# Fitting a minibinder to a Burkholderia transcriptional regulator

The surface covered on this Burkholderia transcriptional regulator combines small polar and hydrophobic side chains on helices with positively charged ones on neighbouring loops. Its partner is a helical minibinder of 90 residues. Every structure and binding effect described here is computed rather than measured.

Target sequence: MDLRTYLDAERGRLVKLASAISAHASDISAWANKKRPVPVPFGWPIERATAGSVTRIDLFPRDVISDVWPELAQQKEIA

Starting binder: SIIKRMLESFAKVAFENIDESAETIKEKVKEQLKEDVKEVSDDDIDELVDKIMDYFSLNDVKNELEDISGDGAKILFILQFVEGIYRSVF

This is the structural model for those sequences.
């Protein structure tokens, strides 16, 4: 699921995720509202902290996935 | 610092008007900063507030405030939220 949907599904997820990935709540809010792109180093930490509910494929455009995680780009093509 | 004073005043005014629209909060913050911070031009205050409000999600802030007890702690959360925006934009 996308980051905005994840945060809206339960109150308190914003601050909880912020704590889990050592990011500011305002940054996660801006990422979820697509005001700024998610930095690549936060991709796996977000996926891990959300227990796979928000994946790196959900967080990043196709060209970023292809450049940084080519193994994920191939998995998406196969599925 | 001047920036710290501006953001502290921002957070207080936003808290006092938290049930208003984001547009109303923006207007009230601009008014209060122009009164409180004479060291900064009105145009620079407008630019700062406009940029911060572009990233200020009123819904995300209000949702988190529901879990915070006490006005001081609520203002501190908003201050930290706005400080985070400032660091990322400026």
């Amino acid at each position: 699921m996308d980051l905005r949907t994840y945060l809206d599904a339960e109150r308190g997820r914003l601050v909880k995720l912020a704590s889990a990935i050592s990011a500011h709540a305002s940054d996660i809010s801006a990422w979820a509202n697509k005001k700024r792109p998610v930095p690549v180093p936060f991709g796996w930490p977000i996926e891990r902290a959300t227990a796979g509910s928000v994946t790196r494929i959900d967080l990043f455009p196709r060209d970023v996935i292809s450049d940084v995680w080519p193994e994920l780009a191939q998995q998406k093509e196969i599925a | 610092s001047i920036i710290k004073r501006m953001l502290e005043s921002f957070a207080k005014v936003a808290f006092e008007n938290i049930d208003e629209s984001a547009e109303t909060i923006k207007e009230k913050v601009k008014e209060q900063l122009k009164e409180d911070v004479k060291e900064v031009s009105d145009d620079d205050i407008d630019e700062l507030v406009d940029k911060i409000m572009d990233y200020f999600s009123l819904n995300d802030v209000k949702n988190e405030l529901e879990d915070i007890s006490g006005d001081g702690a609520k203002i501190l959360f908003i201050l930290q939220f706005v400080e985070g925006i400032y660091r990322s934009v400026f």

Initially, the binder's helix 4 sets Asp60 against target Arg4 and Ser29, Glu64 against target Leu14 and Val15, and Glu66 and Asp67 against target Arg11. Helix 5 lays Phe77 on target Val15 and Phe81 across target Ala25, Ser26 and Ser29, while helix 3 reaches target Lys35 and Arg36. Each variant makes swaps in the incumbent, the best binder so far.

## 1. Position 66

Glu66→Ala decreases predicted affinity. Both side chains rest against target Arg11, but alanine offers less surface and no negative charge, which may make it a poorer neighbour for arginine.

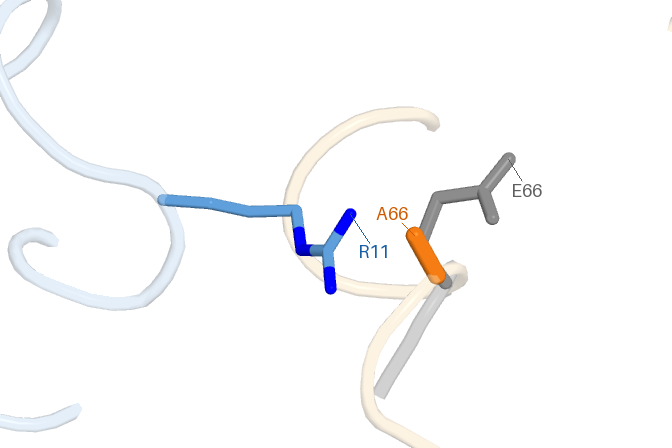
Glu66→Ala beside target Arg11, with the old side chain gray, the new one orange and the target blue. In every panel, a dashed line is a polar contact in that particular model; the text counts only contacts that most of the models share.

## 2. Positions 81 and 84

Phe81→Leu/Gly84→Ser greatly underperforms in silico, and no reliable binding pose emerges. Leucine may not replace the ring's broad contact with target Ala25, Ser26 and Ser29, or serine may crowd the spot where glycine skims target His24, Ser26 and Asp27.

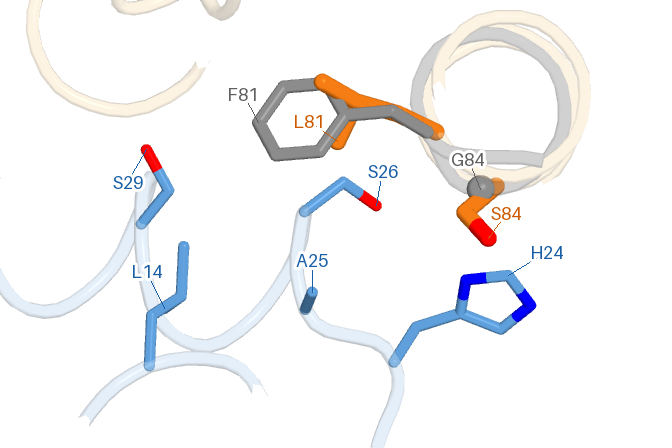
Phe81→Leu/Gly84Ser-bearing variant laid onto the earlier pose, near target His24, Ala25, Ser26 and Ser29.

## 3. Positions 35 and 80

With Glu35→Lys/Gln80→Glu, predicted affinity increases, and both swaps are kept. Binder position 35, on helix 2, makes no lasting target contact in either form, and position 80, on helix 5, loses a faint touch on target His24. The contacts do not explain the gain.

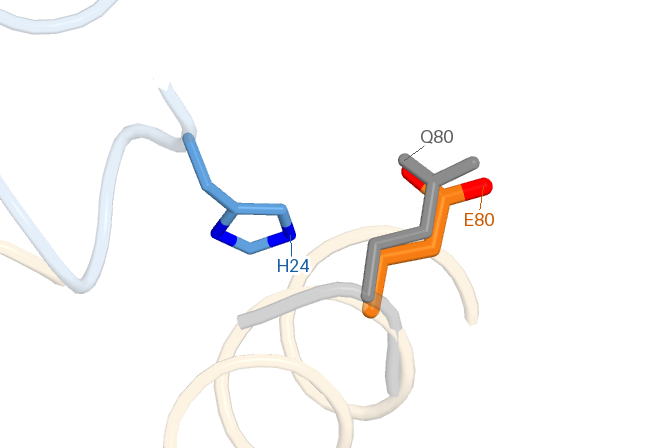
Gln80→Glu beside target His24.

## 4. Position 66

Glu66→Leu sharply decreases predicted affinity, leaving the binder's placement uncertain. In the present incumbent, Glu66 both leans on target Arg11 and forms a salt bridge with it. Leucine cannot pair with that charge, which may matter in this particular background.

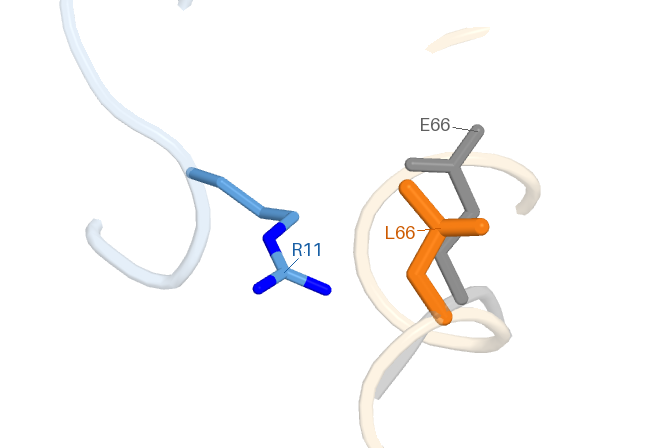
Glu66→Leu beside target Arg11.

## 5. Positions 55, 81, 87 and 88

Tyr55→Ile/Phe81→Arg/Arg87→Met/Ser88→Asp underperforms badly in silico, without a dependable pose. It removes aromatic rings from two target patches, Lys35 with Arg36 and the helix around Ser26, and replaces two residues that only graze the target. A charge at the closely packed position 81 is a plausible cause, but is not tested alone.

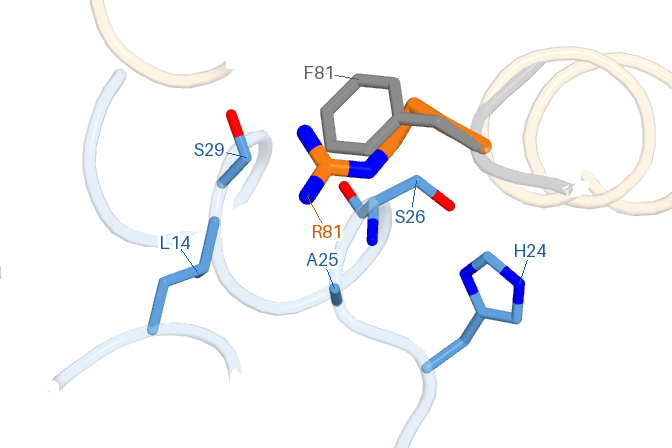
Phe81→Arg laid onto the earlier pose, near target Ala25, Ser26 and Ser29.

## 6. Position 45

Ile45→Val leaves predicted affinity about level, and the incumbent stays. The swap trims one carbon from a helix 3 side chain that has no steady hold on the target before or after.

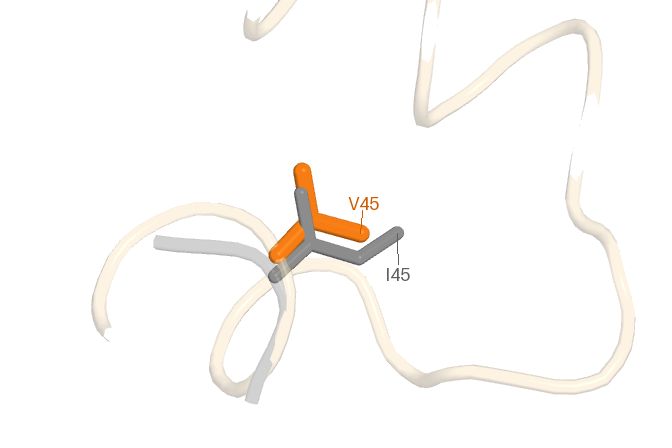
Ile45→Val, with no target residue near enough to draw.

## 7. Position 80

After Glu80→Ser, predicted affinity decreases. Glutamate has no persistent target contact, whereas serine forms hydrogen bonds, including through backbone, with target His24. The contacts leave the loss unexplained: added hydrogen bonds need not improve a design.

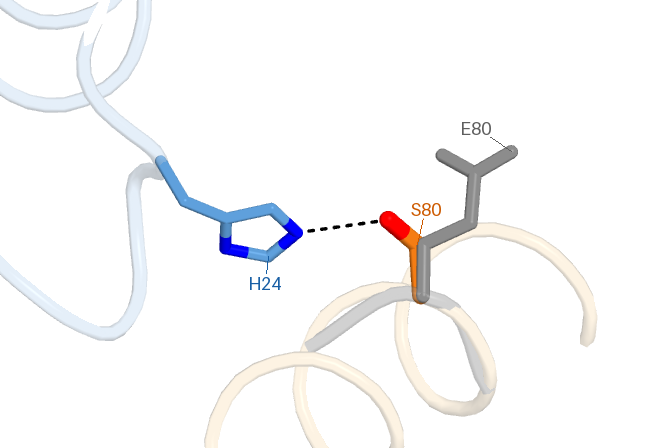
Glu80→Ser beside target His24.

## 8. Position 87

Arg87→Gln outperforms the incumbent in silico and replaces it. Arginine only brushes target His24, while the shorter, neutral glutamine hydrogen-bonds to it. Nearby on helix 5, Phe81 and Ile85 gain backbone hydrogen bonds with target Ser26, and Ile85 also packs against it. The swap appears to seat the helix more snugly.

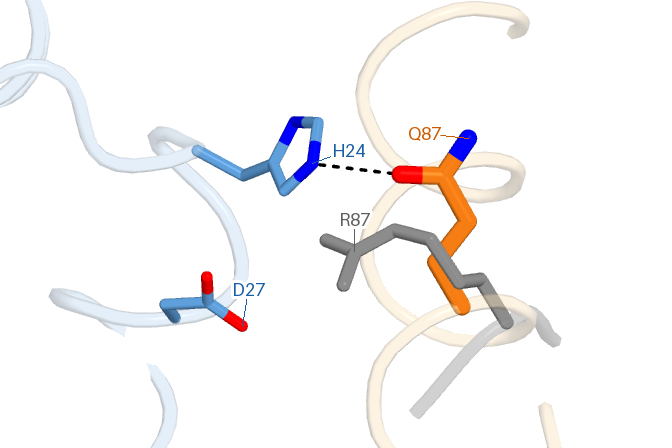
Arg87→Gln with target His24 and Asp27.

## 9. Positions 29, 48, 55 and 66

Val29→Ala/Leu48→Phe/Tyr55→Asp/Glu66→Leu increases predicted affinity, and all four swaps carry forward. Binder positions 29 and 48 make no steady target contact. Asp55 trades tyrosine's packing on target Lys35 and Arg36 for a salt bridge to that arginine, which binder Val89 now also touches. Leu66 still lies against target Arg11, without the salt bridge.

The new charge pair is a plausible source of the gain, though no variant isolates it. Glu66→Leu is very costly alone in variant 4, so its effect seems to depend on the surrounding sequence.

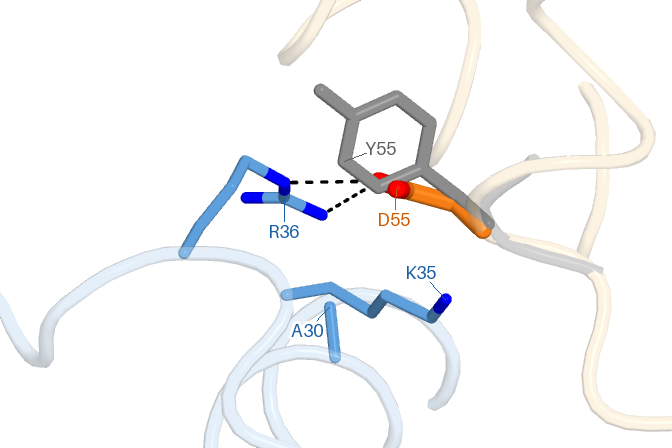
Tyr55→Asp with target Ala30, Lys35 and Arg36.

## 10. Positions 64 and 66

Glu64→Asn/Leu66→Ile brings a large decrease in predicted affinity. Ile66 maintains contact with target Arg11, but Asn64 scarcely reaches target Leu14 and Val15, and binder Val89 leaves target Arg36. Glutamate's longer carbon stem may be what covers the hydrophobic pair, although isoleucine's branching could also contribute to the loss.

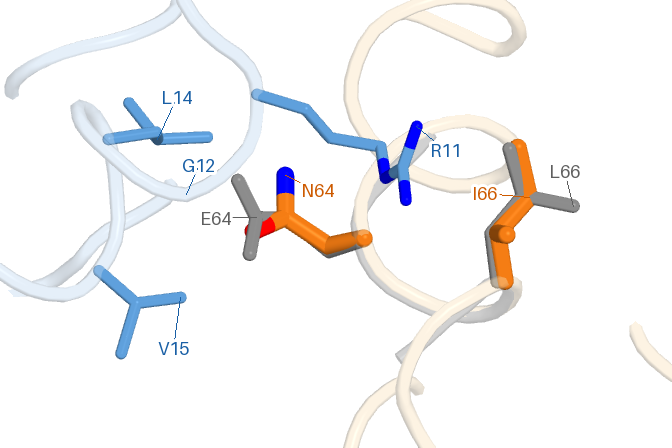
Glu64→Asn/Leu66→Ile with target Arg11, Gly12, Leu14 and Val15.

## 11. Position 77

Phe77→Arg underperforms by a wide margin in silico. Both residues merely graze target Val15, yet binder Ile85 and Val89 lose their packing on target Ser26 and Arg36, respectively, and binder Asp60 approaches the like-charged target Asp8. The ring may help position the binder's helices.

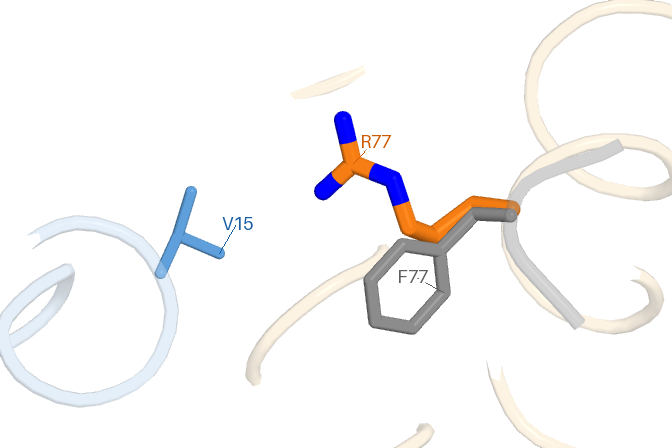
Phe77→Arg beside target Val15.

## 12. Positions 60 and 67

With Asp60→Ile/Asp67→Gly, predicted affinity decreases steeply and no convincing pose remains. The swaps remove the carboxylates that bridge to target Arg4 and Arg11, along with Asp60's hydrogen bond to target Ser29. These links probably anchor helix 4, which glycine may also destabilize.

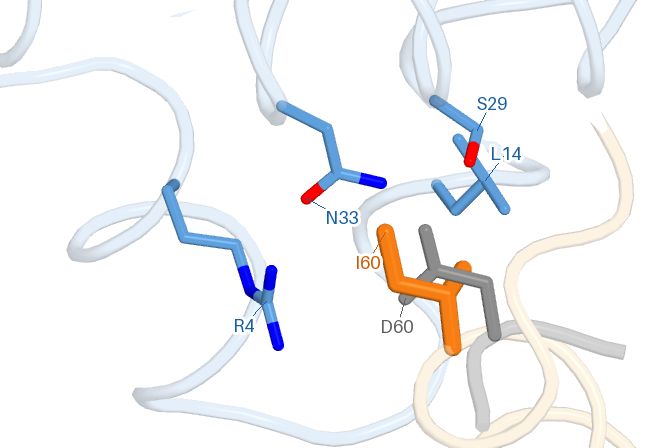
Asp60→Ile with target Arg4, Leu14, Ser29 and Asn33.

## 13. Positions 63, 64, 67 and 88

Asn63→Val/Glu64→Tyr/Asp67→Asn/Ser88→Met severely underperforms in silico and cannot be placed reliably. Asn63 hardly meets target Arg11, but Asp67 pairs with its charge, Glu64 covers target Leu14 and Val15, and Ser88 hydrogen-bonds to target Asp27. Lost polar partners or added bulk could each be responsible.

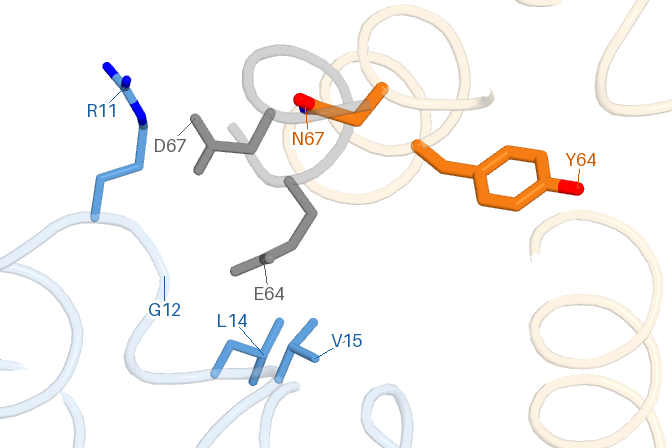
Glu64→Tyr/Asp67→Asn laid onto the earlier pose, near target Arg11, Leu14 and Val15.

## 14. Position 54

Asp54→Gln roughly matches the incumbent in silico and is not kept. Either residue only brushes target Lys35, so charge here seems unimportant. Binder Val89 loses contact with target Arg36, suggesting that this packing is itself dispensable.

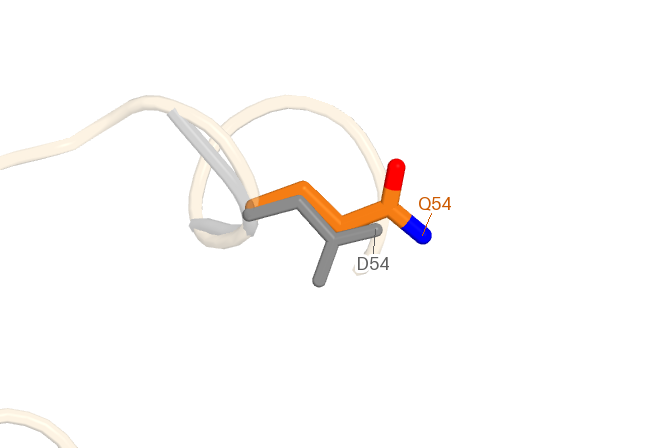
Asp54→Gln, with no target residue near enough to draw.

## 15. Positions 67 and 88

Asp67→Glu/Ser88→Asp greatly decreases predicted affinity. Glu67 preserves the salt bridge to target Arg11. Asp88 gains one to target Arg36, but replaces serine's hydrogen bond to target Asp27 with a meeting of like charges, and binder Asp60 also nears target Asp8. Repulsion may outweigh the new contacts, though the longer Glu67 could share the blame.

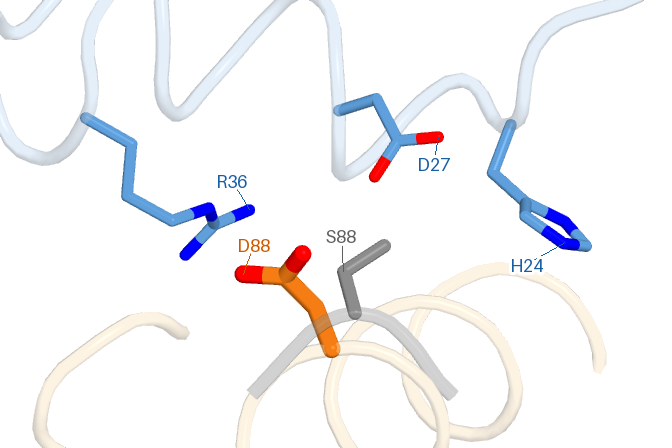
Ser88→Asp with target His24, Asp27 and Arg36.

## 16. Position 84

Gly84→Tyr heavily underperforms in silico. Where glycine barely meets the surface, tyrosine presses on target His24. Binder Gln87 loses its hydrogen bond to that histidine, and Ile85 its backbone bond to target Ser26. Glycine probably lets helix 5 approach more closely than a ring allows.

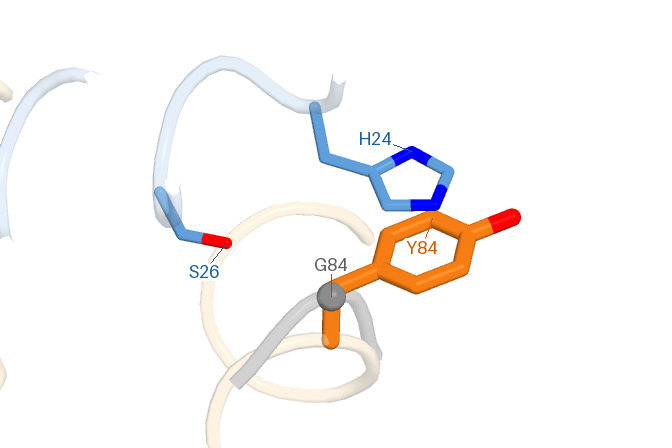
Gly84→Tyr with target His24 and Ser26.

## 17. Positions 54, 64, 67 and 84

For Asp54→Tyr/Glu64→Leu/Asp67→Thr/Gly84→Leu, the decrease in predicted affinity is large, and the pose is unresolved. Threonine cannot reproduce the salt bridge to target Arg11, and Leu84 may obstruct helix 5. The swaps facing target Lys35, Leu14 and Val15 could also play a part.

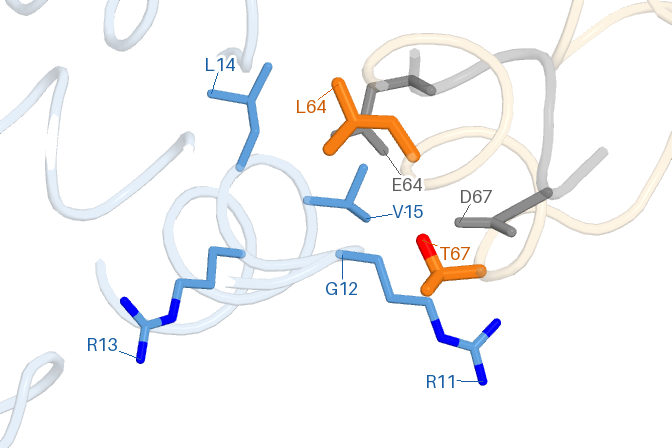
Glu64→Leu/Asp67→Thr with target Arg11, Leu14 and Val15.

## 18. Position 77

Phe77→Leu sharply decreases predicted affinity. The light touch on target Val15 disappears, as does the packing of binder Asp67 on target Arg11 and of Val89 on target Arg36. Since leucine and arginine both fare poorly, the ring's size and shape seem to matter beyond its hydrophobicity.

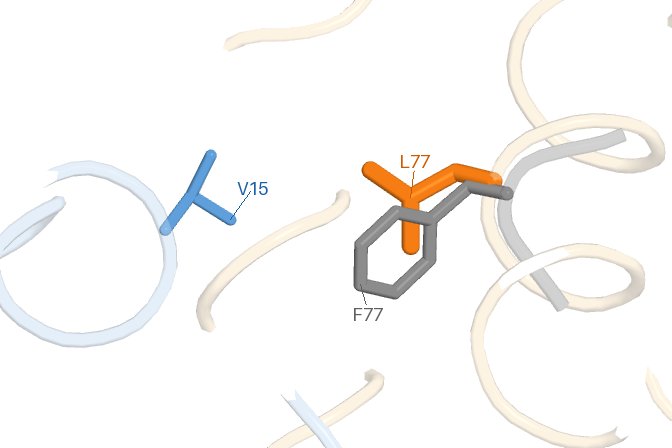
Phe77→Leu beside target Val15.

## 19. Position 57

Ser57→Val leaves predicted affinity essentially unchanged, so the incumbent stands. This loop residue goes from skimming target Ser29 and Asn33 to resting on the latter, and binder Asp54 gains a backbone hydrogen bond to target Lys35. Neither contact brings an evident benefit.

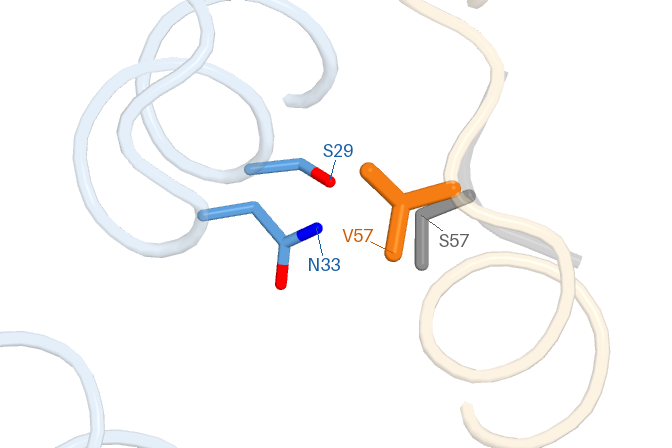
Ser57→Val with target Ser29 and Asn33.

## What the target favors

The best design is variant 9, which far outperforms the starting binder in silico. It carries Val29→Ala/Glu35→Lys/Leu48→Phe/Tyr55→Asp/Glu66→Leu/Gln80→Glu/Arg87→Gln, and its interface is predicted with confidence.

Final binder: SIIKRMLESFAKVAFENIDESAETIKEKAKEQLKKDVKEVSDDDIDEFVDKIMDDFSLNDVKNELLDISGDGAKILFILEFVEGIYQSVF

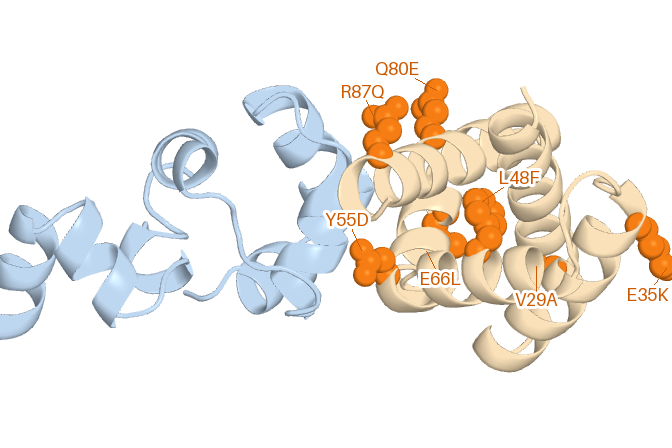
The final complex, with the target pale blue, the binder pale orange and side chains that differ from the start as orange spheres.

The predictions favor acidic side chains facing the target's arginines: binder Asp55 at Arg36, Asp60 at Arg4 and Asp67 at Arg11. For packing, they favor Glu64's reach over target Leu14 and Val15 and Phe81's ring over target Ala25, Ser26 and Ser29. These preferences rest on contacts and combined swaps, so their individual weights are uncertain.

Single swaps give firmer support to phenylalanine at 77, glycine at 84, and glutamine at 87, which bonds to target His24. Binder Ile85 on target Ser26 and the small, neutral Ser88 at target Asp27 round out this face. The predictions discourage bulk at 84, loss of either phenylalanine and, more tentatively, negative charge beside target Asp27. They favor keeping helices 4 and 5 well seated over adding a contact that displaces others.